Mutating a minibinder against the RelE toxin

The starting design was a 91-residue minibinder with four helices, modelled against RelE, the toxin of the RelEB toxin-antitoxin system from Gammaproteobacteria.

Target sequence: MKTVIETPTFIKTSRKIWSEEEIEDFIEYISMNSHVGKVITHGKGLRKIRWGGHFLGKRGAGRVIYMNILEDKVVLLLAYKKGKKKTTTPDDLKTLLNELNDD

Starting binder: QEYLRFKGFSEDTISKEMAKIIAENAKDWVKEAVELIQEDPEIAKDFAELIKRLFKLVEKVLKKEGYEKKRKFIEKQIRNLDIILDFIERQ

Folding the sequences together gives this model.
Amino acid sequence: MKTVIETPTFIKTSRKIWSEEEIEDFIEYISMNSHVGKVITHGKGLRKIRWGGHFLGKRGAGRVIYMNILEDKVVLLLAYKKGKKKTTTPDDLKTLLNELNDD
Amino acid sequence: QEYLRFKGFSEDTISKEMAKIIAENAKDWVKEAVELIQEDPEIAKDFAELIKRLFKLVEKVLKKEGYEKKRKFIEKQIRNLDIILDFIERQ
């Protein structure tokens, strides 16, 4: 069972999606199941998991970005729902990535 | 509840070992911030601001512990987050 660390951003963003009780159930679940989320990087790093909360079938699942640390900790970073307006093109994002300093 | 849960994230909770791991993966965190822009610029901004604050704490720990290569790397990633935040503001 892992220690769960909530960042202020996770606290803020998760409350927009789930009730306090649903968040507590998620935290209990992820404390025991932190390896089930998909790694979203090319190596060690961030994971993403879908969480529907208790409210089955009525709305889209939220997503949580998190990281496992030191075999015994889970850091919860952000929660969000997919389906946003896109105002930035994939080409603009690739240009931005190329501008980042990447030594 | 039978697990340990901590709300908030502070300098006192960042161990030397945590700081090293975060620094080693910092480039991937920056890349995820960029990718989140397509989902929602406000979510990307929230994430970029979070990891910028986290990276500044990590930098302090790395400096204190003498991990200068990792400290310089995280400082670079902080500058990259500023570029990302500026991009989001210009949208």

The binder's opening loop and helix 1 made backbone hydrogen bonds to the target strand carrying V4 and E6. Helix 2 lay across target I40, L46, I65, M67 and Y80, helix 3 covered target L77 and L78, and helix 4 met the target's C-terminal region around L96 and L100. All structures and binding outcomes here were computed, and none was checked by experiment.

The first mutant was D28→A, at a helix 2 aspartate resting against target T41. It was predicted to be about as good a binder as the start. Alanine kept that contact, suggesting the carboxylate added little in this pose. The starting design stayed the best design so far, since only improvements were carried forward.

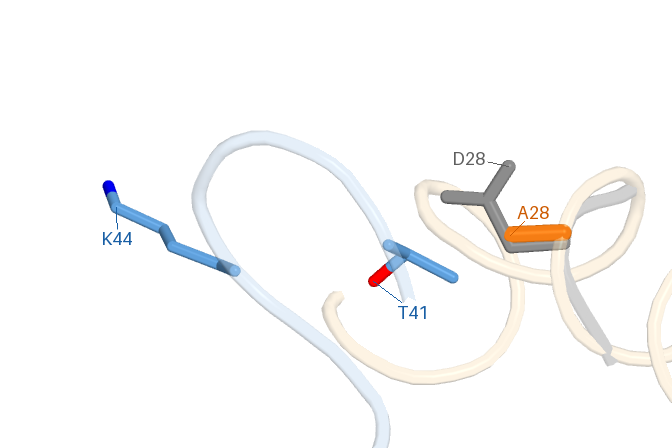
D28→A near target T41 and K44, with the old side chain gray, the new one orange and target residues blue. In every panel, a dashed line is a polar contact in that particular model; a bond that most other predictions lack is treated as absent in the text.

F9→M/K27→E/Q38→R changed residues that had, respectively, touched target I5, formed a salt bridge with target D102 and leaned on target L93. With these mutations, the modelled complex was weaker. Methionine moved to target T7 and V75, while the other two only grazed the target. Reversing the charge removed the salt bridge, but any of the three could have contributed.

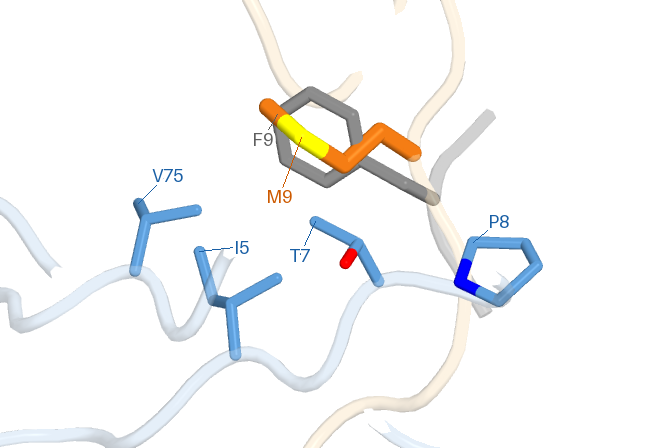
F9→M with target I5, T7, P8 and V75.

In E2→N/Y3→R/D46→L, both loop residues had touched target M1, the tyrosine also reached target I27, E28 and S31, and the helix 3 aspartate paired with target K12. The predicted hold was looser than the starting design's. The loop rearranged, with arginine bridging to target E6, while leucine only brushed target K12 and T13. The new salt bridge may not have repaid the lost pairing and packing.

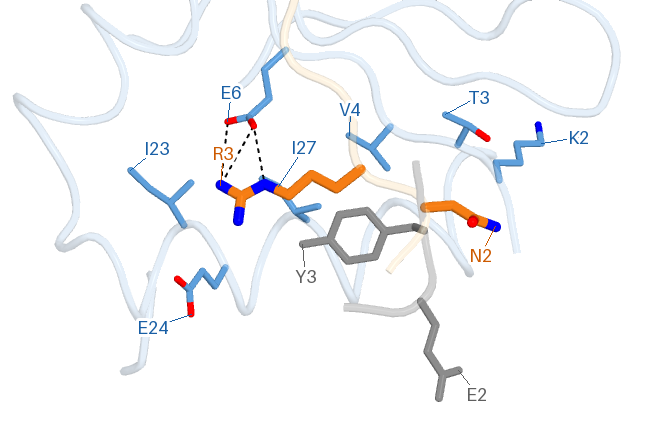
Y3→R and E2→N near target T3, V4, E6 and I27, with the old binder laid onto the new pose.

F9→L/K31→H/E39→Y replaced the phenylalanine on target I5, a lysine skimming target H42 and a glutamate against target Y80 and K82. Adding these mutations was expected to weaken binding. Leucine stayed on target I5 and histidine reached target L97, but tyrosine kept only target K82. Losing contact with target Y80 was one possible cost.

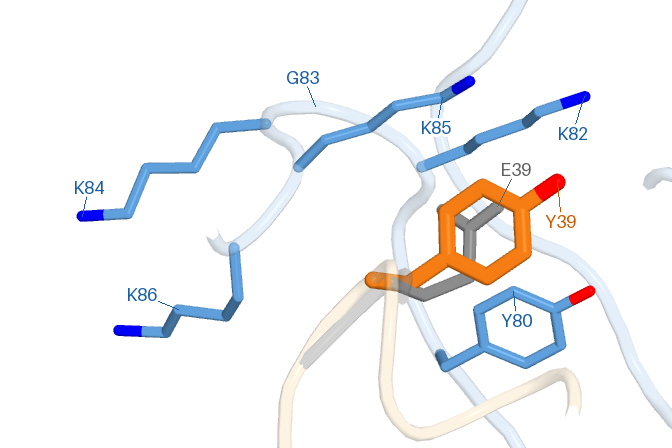
E39→Y beside target Y80 and K82 through K86.

E32→D/V34→E/D46→P altered the glutamate on target I40 and I65, the valine on target L96 and L97, and the partner of target K12. Predicted affinity fell far below that of the start. No reliable pose emerged, so there were no contacts to interpret. Proline inside a helix and a new charge facing leucines were both plausible causes.

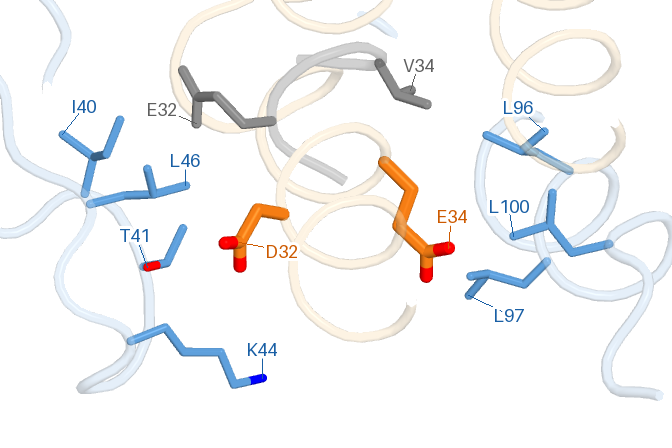
E32→D and V34→E with target I40, L46, L96 and L97.

Q1→E/F6→Y/E32→A involved a terminal glutamine with no steady contact, a helix 1 phenylalanine on target T3, and again the glutamate on target I40 and I65. The result was a weaker predicted binder. The new glutamate reached target M1 and tyrosine added target I5, but alanine hardly touched anything. Its short reach may have mattered, as may the accompanying loss of the salt bridge to target K12.

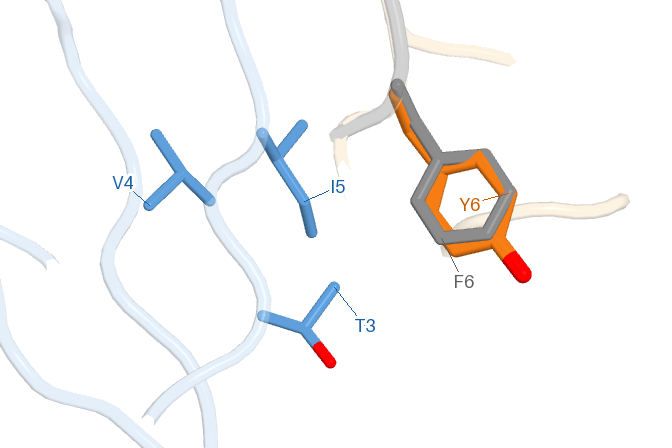
F6→Y beside target T3, V4 and I5.

I21→F enlarged a helix 2 side chain that sat against target L70. Once it was introduced, the computed complex was weaker. The ring settled on target I69 instead, and binder I22 gained target M67. The contacts offered no clear explanation, though the ring may have fitted this spot less well.

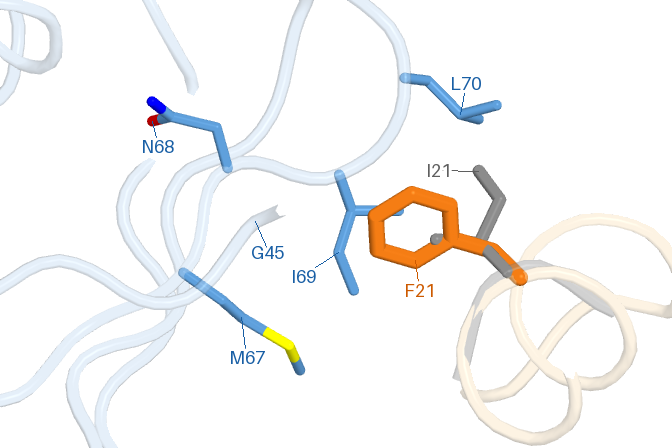
I21→F near target M67, I69 and L70.

F6→I/E32→F/N80→D changed the residues on target T3 and on target I40 and I65, plus a helix 4 asparagine that touched target L100 and hydrogen-bonded to the backbone of target N101. The modelled hold remained about as it was. Isoleucine added target I5, phenylalanine added target L46, and aspartate lost the hydrogen bond. Extra packing may have offset polar losses.

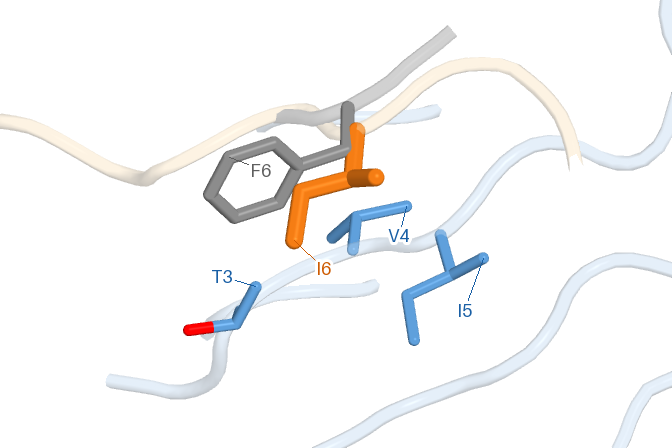
F6→I alongside target T3, V4 and I5.

P41→R/L50→Y/N80→D combined that same asparagine mutation with two in helix 3, where proline had grazed target K85 and T87 and leucine had contacted target T7, T9 and L77. Together they made little difference to predicted binding. Arginine stayed peripheral, tyrosine traded target L77 for P8, and aspartate sat near the like charge of target D103. The contacts did not explain why this was tolerated.

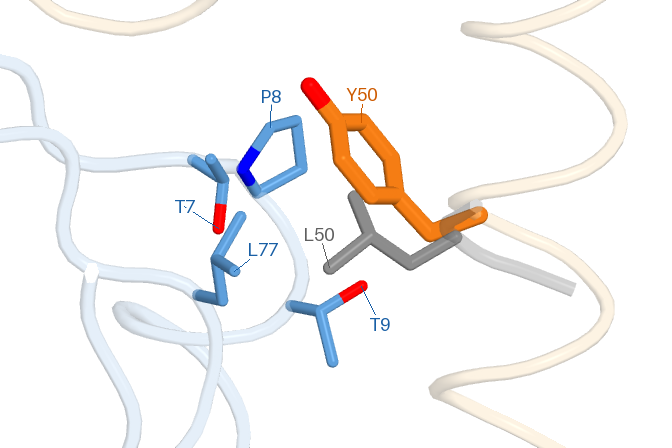
L50→Y with target T7, P8, T9 and L77.

I43→V trimmed a helix 3 residue lying on target L78 and Y80. Computed affinity stood roughly level with the start. Valine retained only target Y80, so a slightly smaller branched side chain apparently sufficed.

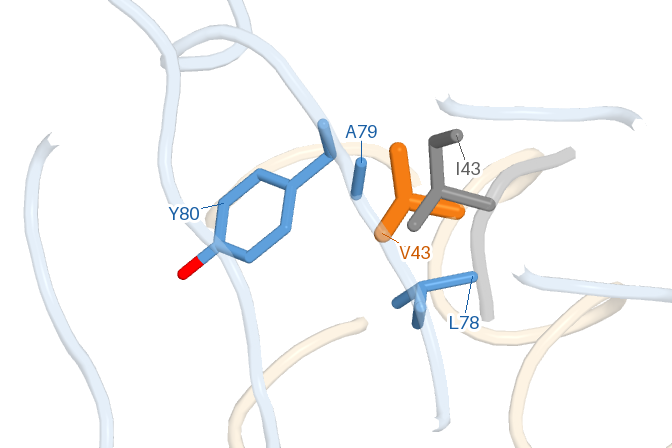
I43→V beside target L78, A79 and Y80.

E32→L/V34→A/L54→I changed the glutamate on target I40 and I65, the valine on target L96 and L97, and a helix 3 leucine with no steady contact. This gave a stronger predicted binder, which became the best design so far. Binder L32 kept both of the glutamate's partners, while A34 and I54 touched the target only lightly. Binder N25 and D28 gained hydrogen bonds to the target backbone at K44 and H42. Replacing a charge against isoleucines with a hydrophobic group plausibly helped, although no mutant isolated that change.

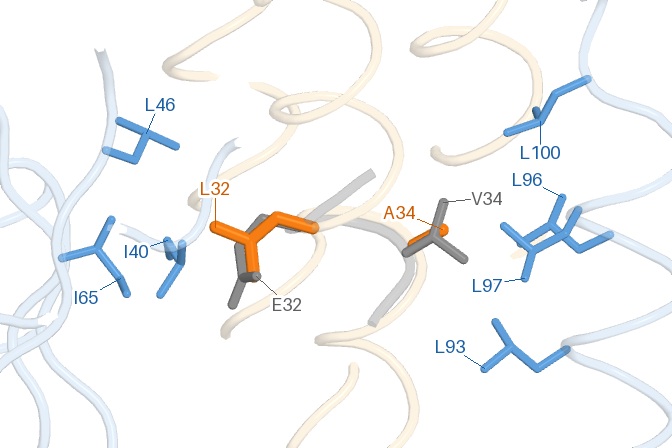
E32→L and V34→A with target I40, I65, L93, L96 and L97.

On that new background, D46→W replaced the aspartate paired with target K12. With tryptophan in place, the modelled complex was weaker. The ring lay against target T9 and K12, but this packing apparently could not substitute for the salt bridge.

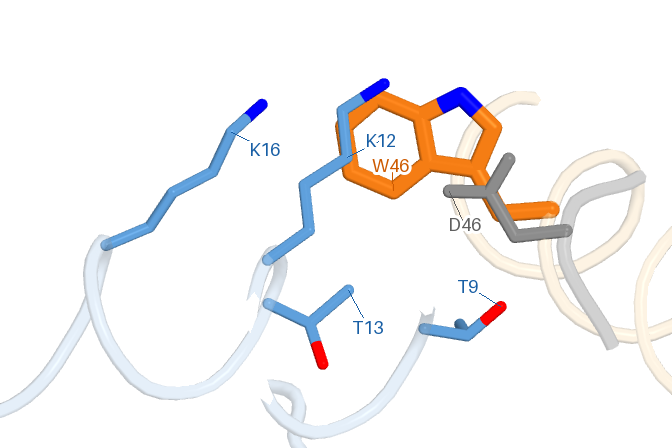
D46→W near target T9, K12, T13 and K16.

D46→Q exchanged the same partner of target K12 for a neutral amide. The predicted hold was looser than that of the best design so far. Glutamine only skimmed target T13 and L78. With both an aromatic and a polar replacement falling short, the negative charge looked like the useful feature.

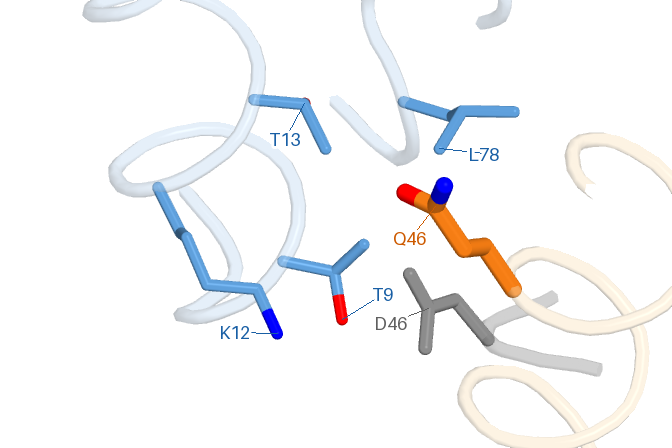
D46→Q near target T9, K12, T13 and L78.

L36→A shortened a helix 2 leucine resting on target Y80. This mutation was expected to make binding far weaker. Alanine made no steady contact, binder W29 lost target L77, and binder E39 lost target Y80. The leucine probably helped seat the surrounding stretch of helix as well as supplying its own packing.

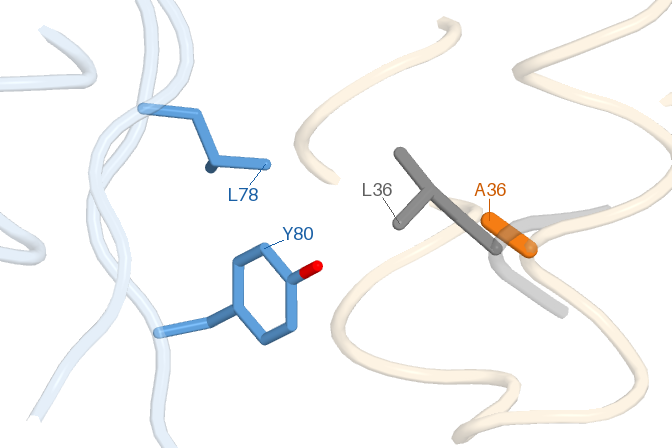
L36→A beside target L78 and Y80.

R5→Y swapped a loop arginine that by now only brushed target E6. Predicted affinity was about level with the best design so far. Tyrosine found target I27 while binder N80 lost its packing against target N101, perhaps an even trade.

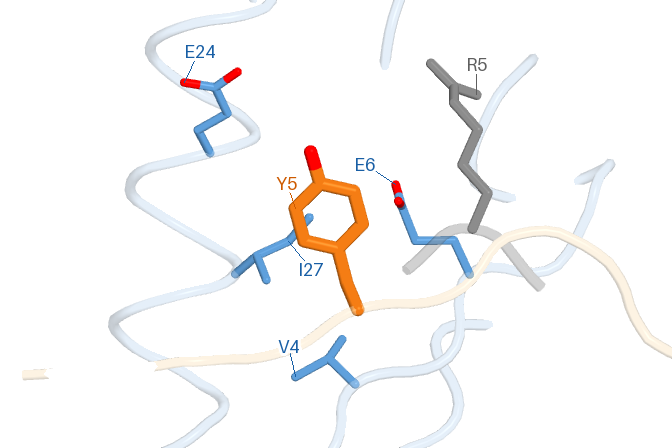
R5→Y near target E6 and I27, with the old binder laid onto the new pose.

I14→R changed a helix 2 isoleucine that had no steady target contact. It left the binder stronger in the prediction and was carried forward. Arginine lay against target L70, binder I21 reached target K44, and the opening segment rearranged, giving up backbone hydrogen bonds as binder L4 moved onto target T7 and V75. Arginine gained no salt bridge, so its long aliphatic stem or the rearrangement may have supplied the benefit.

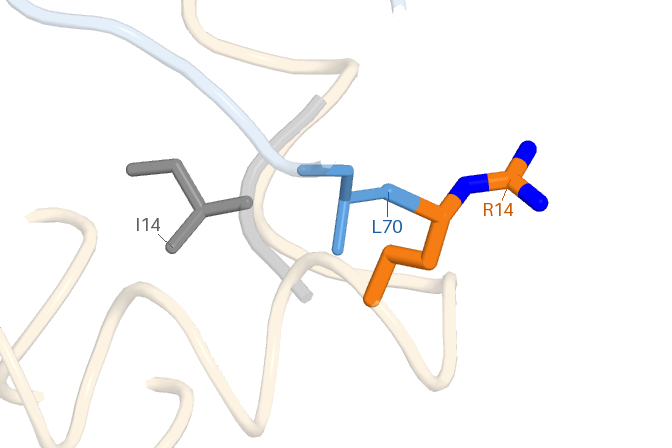
I14→R beside target L70, with the old binder laid onto the new pose.

F87→W enlarged a helix 4 ring that contacted target T88, D92 and L96. The computed complex was about as tight as the best design so far. The pose shifted, placing tryptophan on target P90 and L93. Binder D12 paired with target K73 while binder R14 left target L70, so gains and losses may have cancelled.

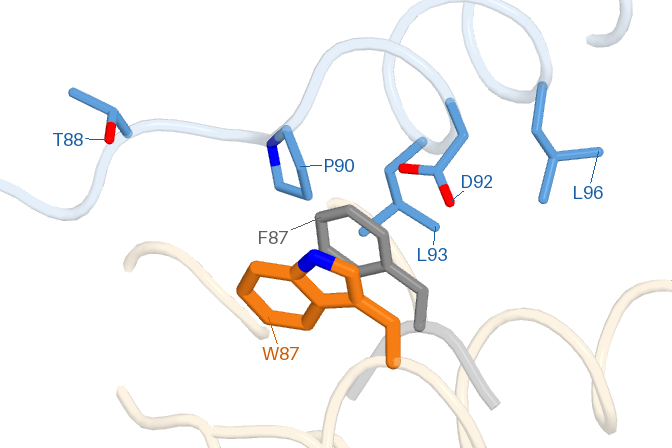
F87→W among target T88, P90, D92, L93 and L96.

K31→L/Q38→V/L50→E replaced a lysine without steady contacts, a glutamine that touched target L93 and bonded to the backbone of target T88, and the leucine on target T9 and L77. The predicted hold became looser. In a shifted pose, the new leucine made only glancing contact, valine lost the hydrogen bond, and glutamate bonded to target T9 but left target L77. Either loss could have outweighed the new bonding.

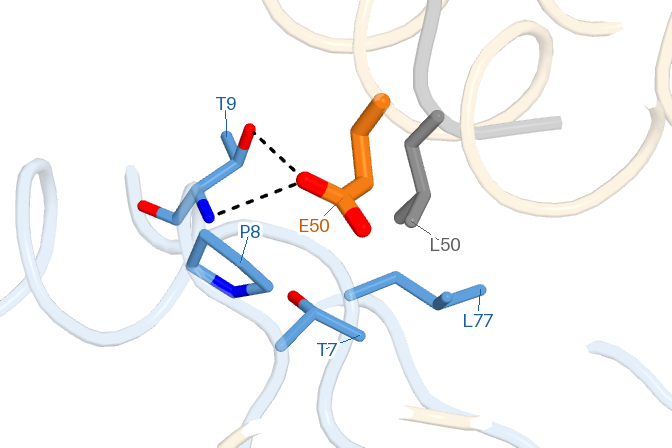
L50→E with target T7, P8, T9 and L77.

E2→K reversed the charge of a loop residue whose backbone bonded to that of target E6. Adding it made no appreciable difference to expected binding. Lysine had no steady contact, suggesting that this end of the loop contributed little.

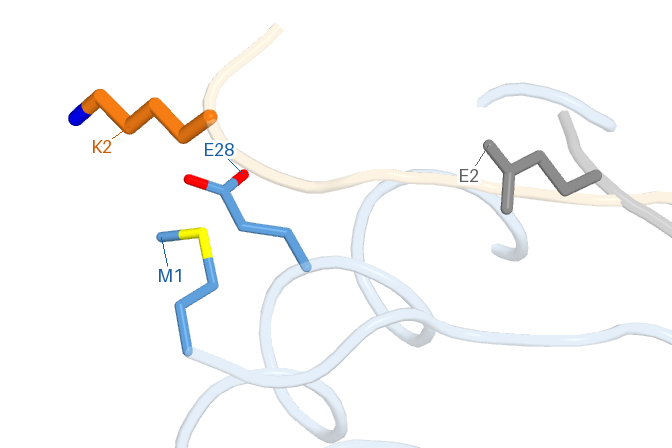
E2→K near target M1 and E28, with the old binder laid onto the new pose.

The best design overall carried I14→R/E32→L/V34→A/L54→I. It had a confidently modelled interface and was predicted to bind far better than the start.

Final binder: QEYLRFKGFSEDTRSKEMAKIIAENAKDWVKLAAELIQEDPEIAKDFAELIKRIFKLVEKVLKKEGYEKKRKFIEKQIRNLDIILDFIERQ

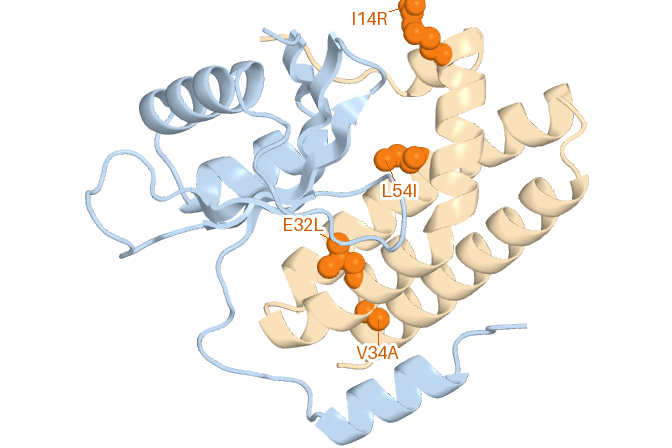
The final complex, with the target pale blue, the binder pale orange and side chains that differ from the start as orange spheres.

For this target, the predictions favored hydrophobic packing from helices 2 and 3, edged by polar contacts. Single mutations gave the clearest support for leucine at binder position 36 against target Y80, aspartate at 46 opposite target K12, and arginine at 14 beside target L70. Position 32 appeared to suit a sizeable hydrophobic residue facing target I65, although that evidence came only from combined mutations. Binder W29 and F47 also packed against the target's strands, and N25 bonded to its loop backbone, but none was varied. Binder positions 2 and 5 tolerated substitution, 43 accepted valine, and 87 accepted tryptophan.

The predictions argued against cutting binder position 36 down to alanine, removing the charge at 46 or putting phenylalanine at 21. More tentatively, they disfavored proline at 46 and acidic side chains at 34 or 50, where the binder faced target leucines.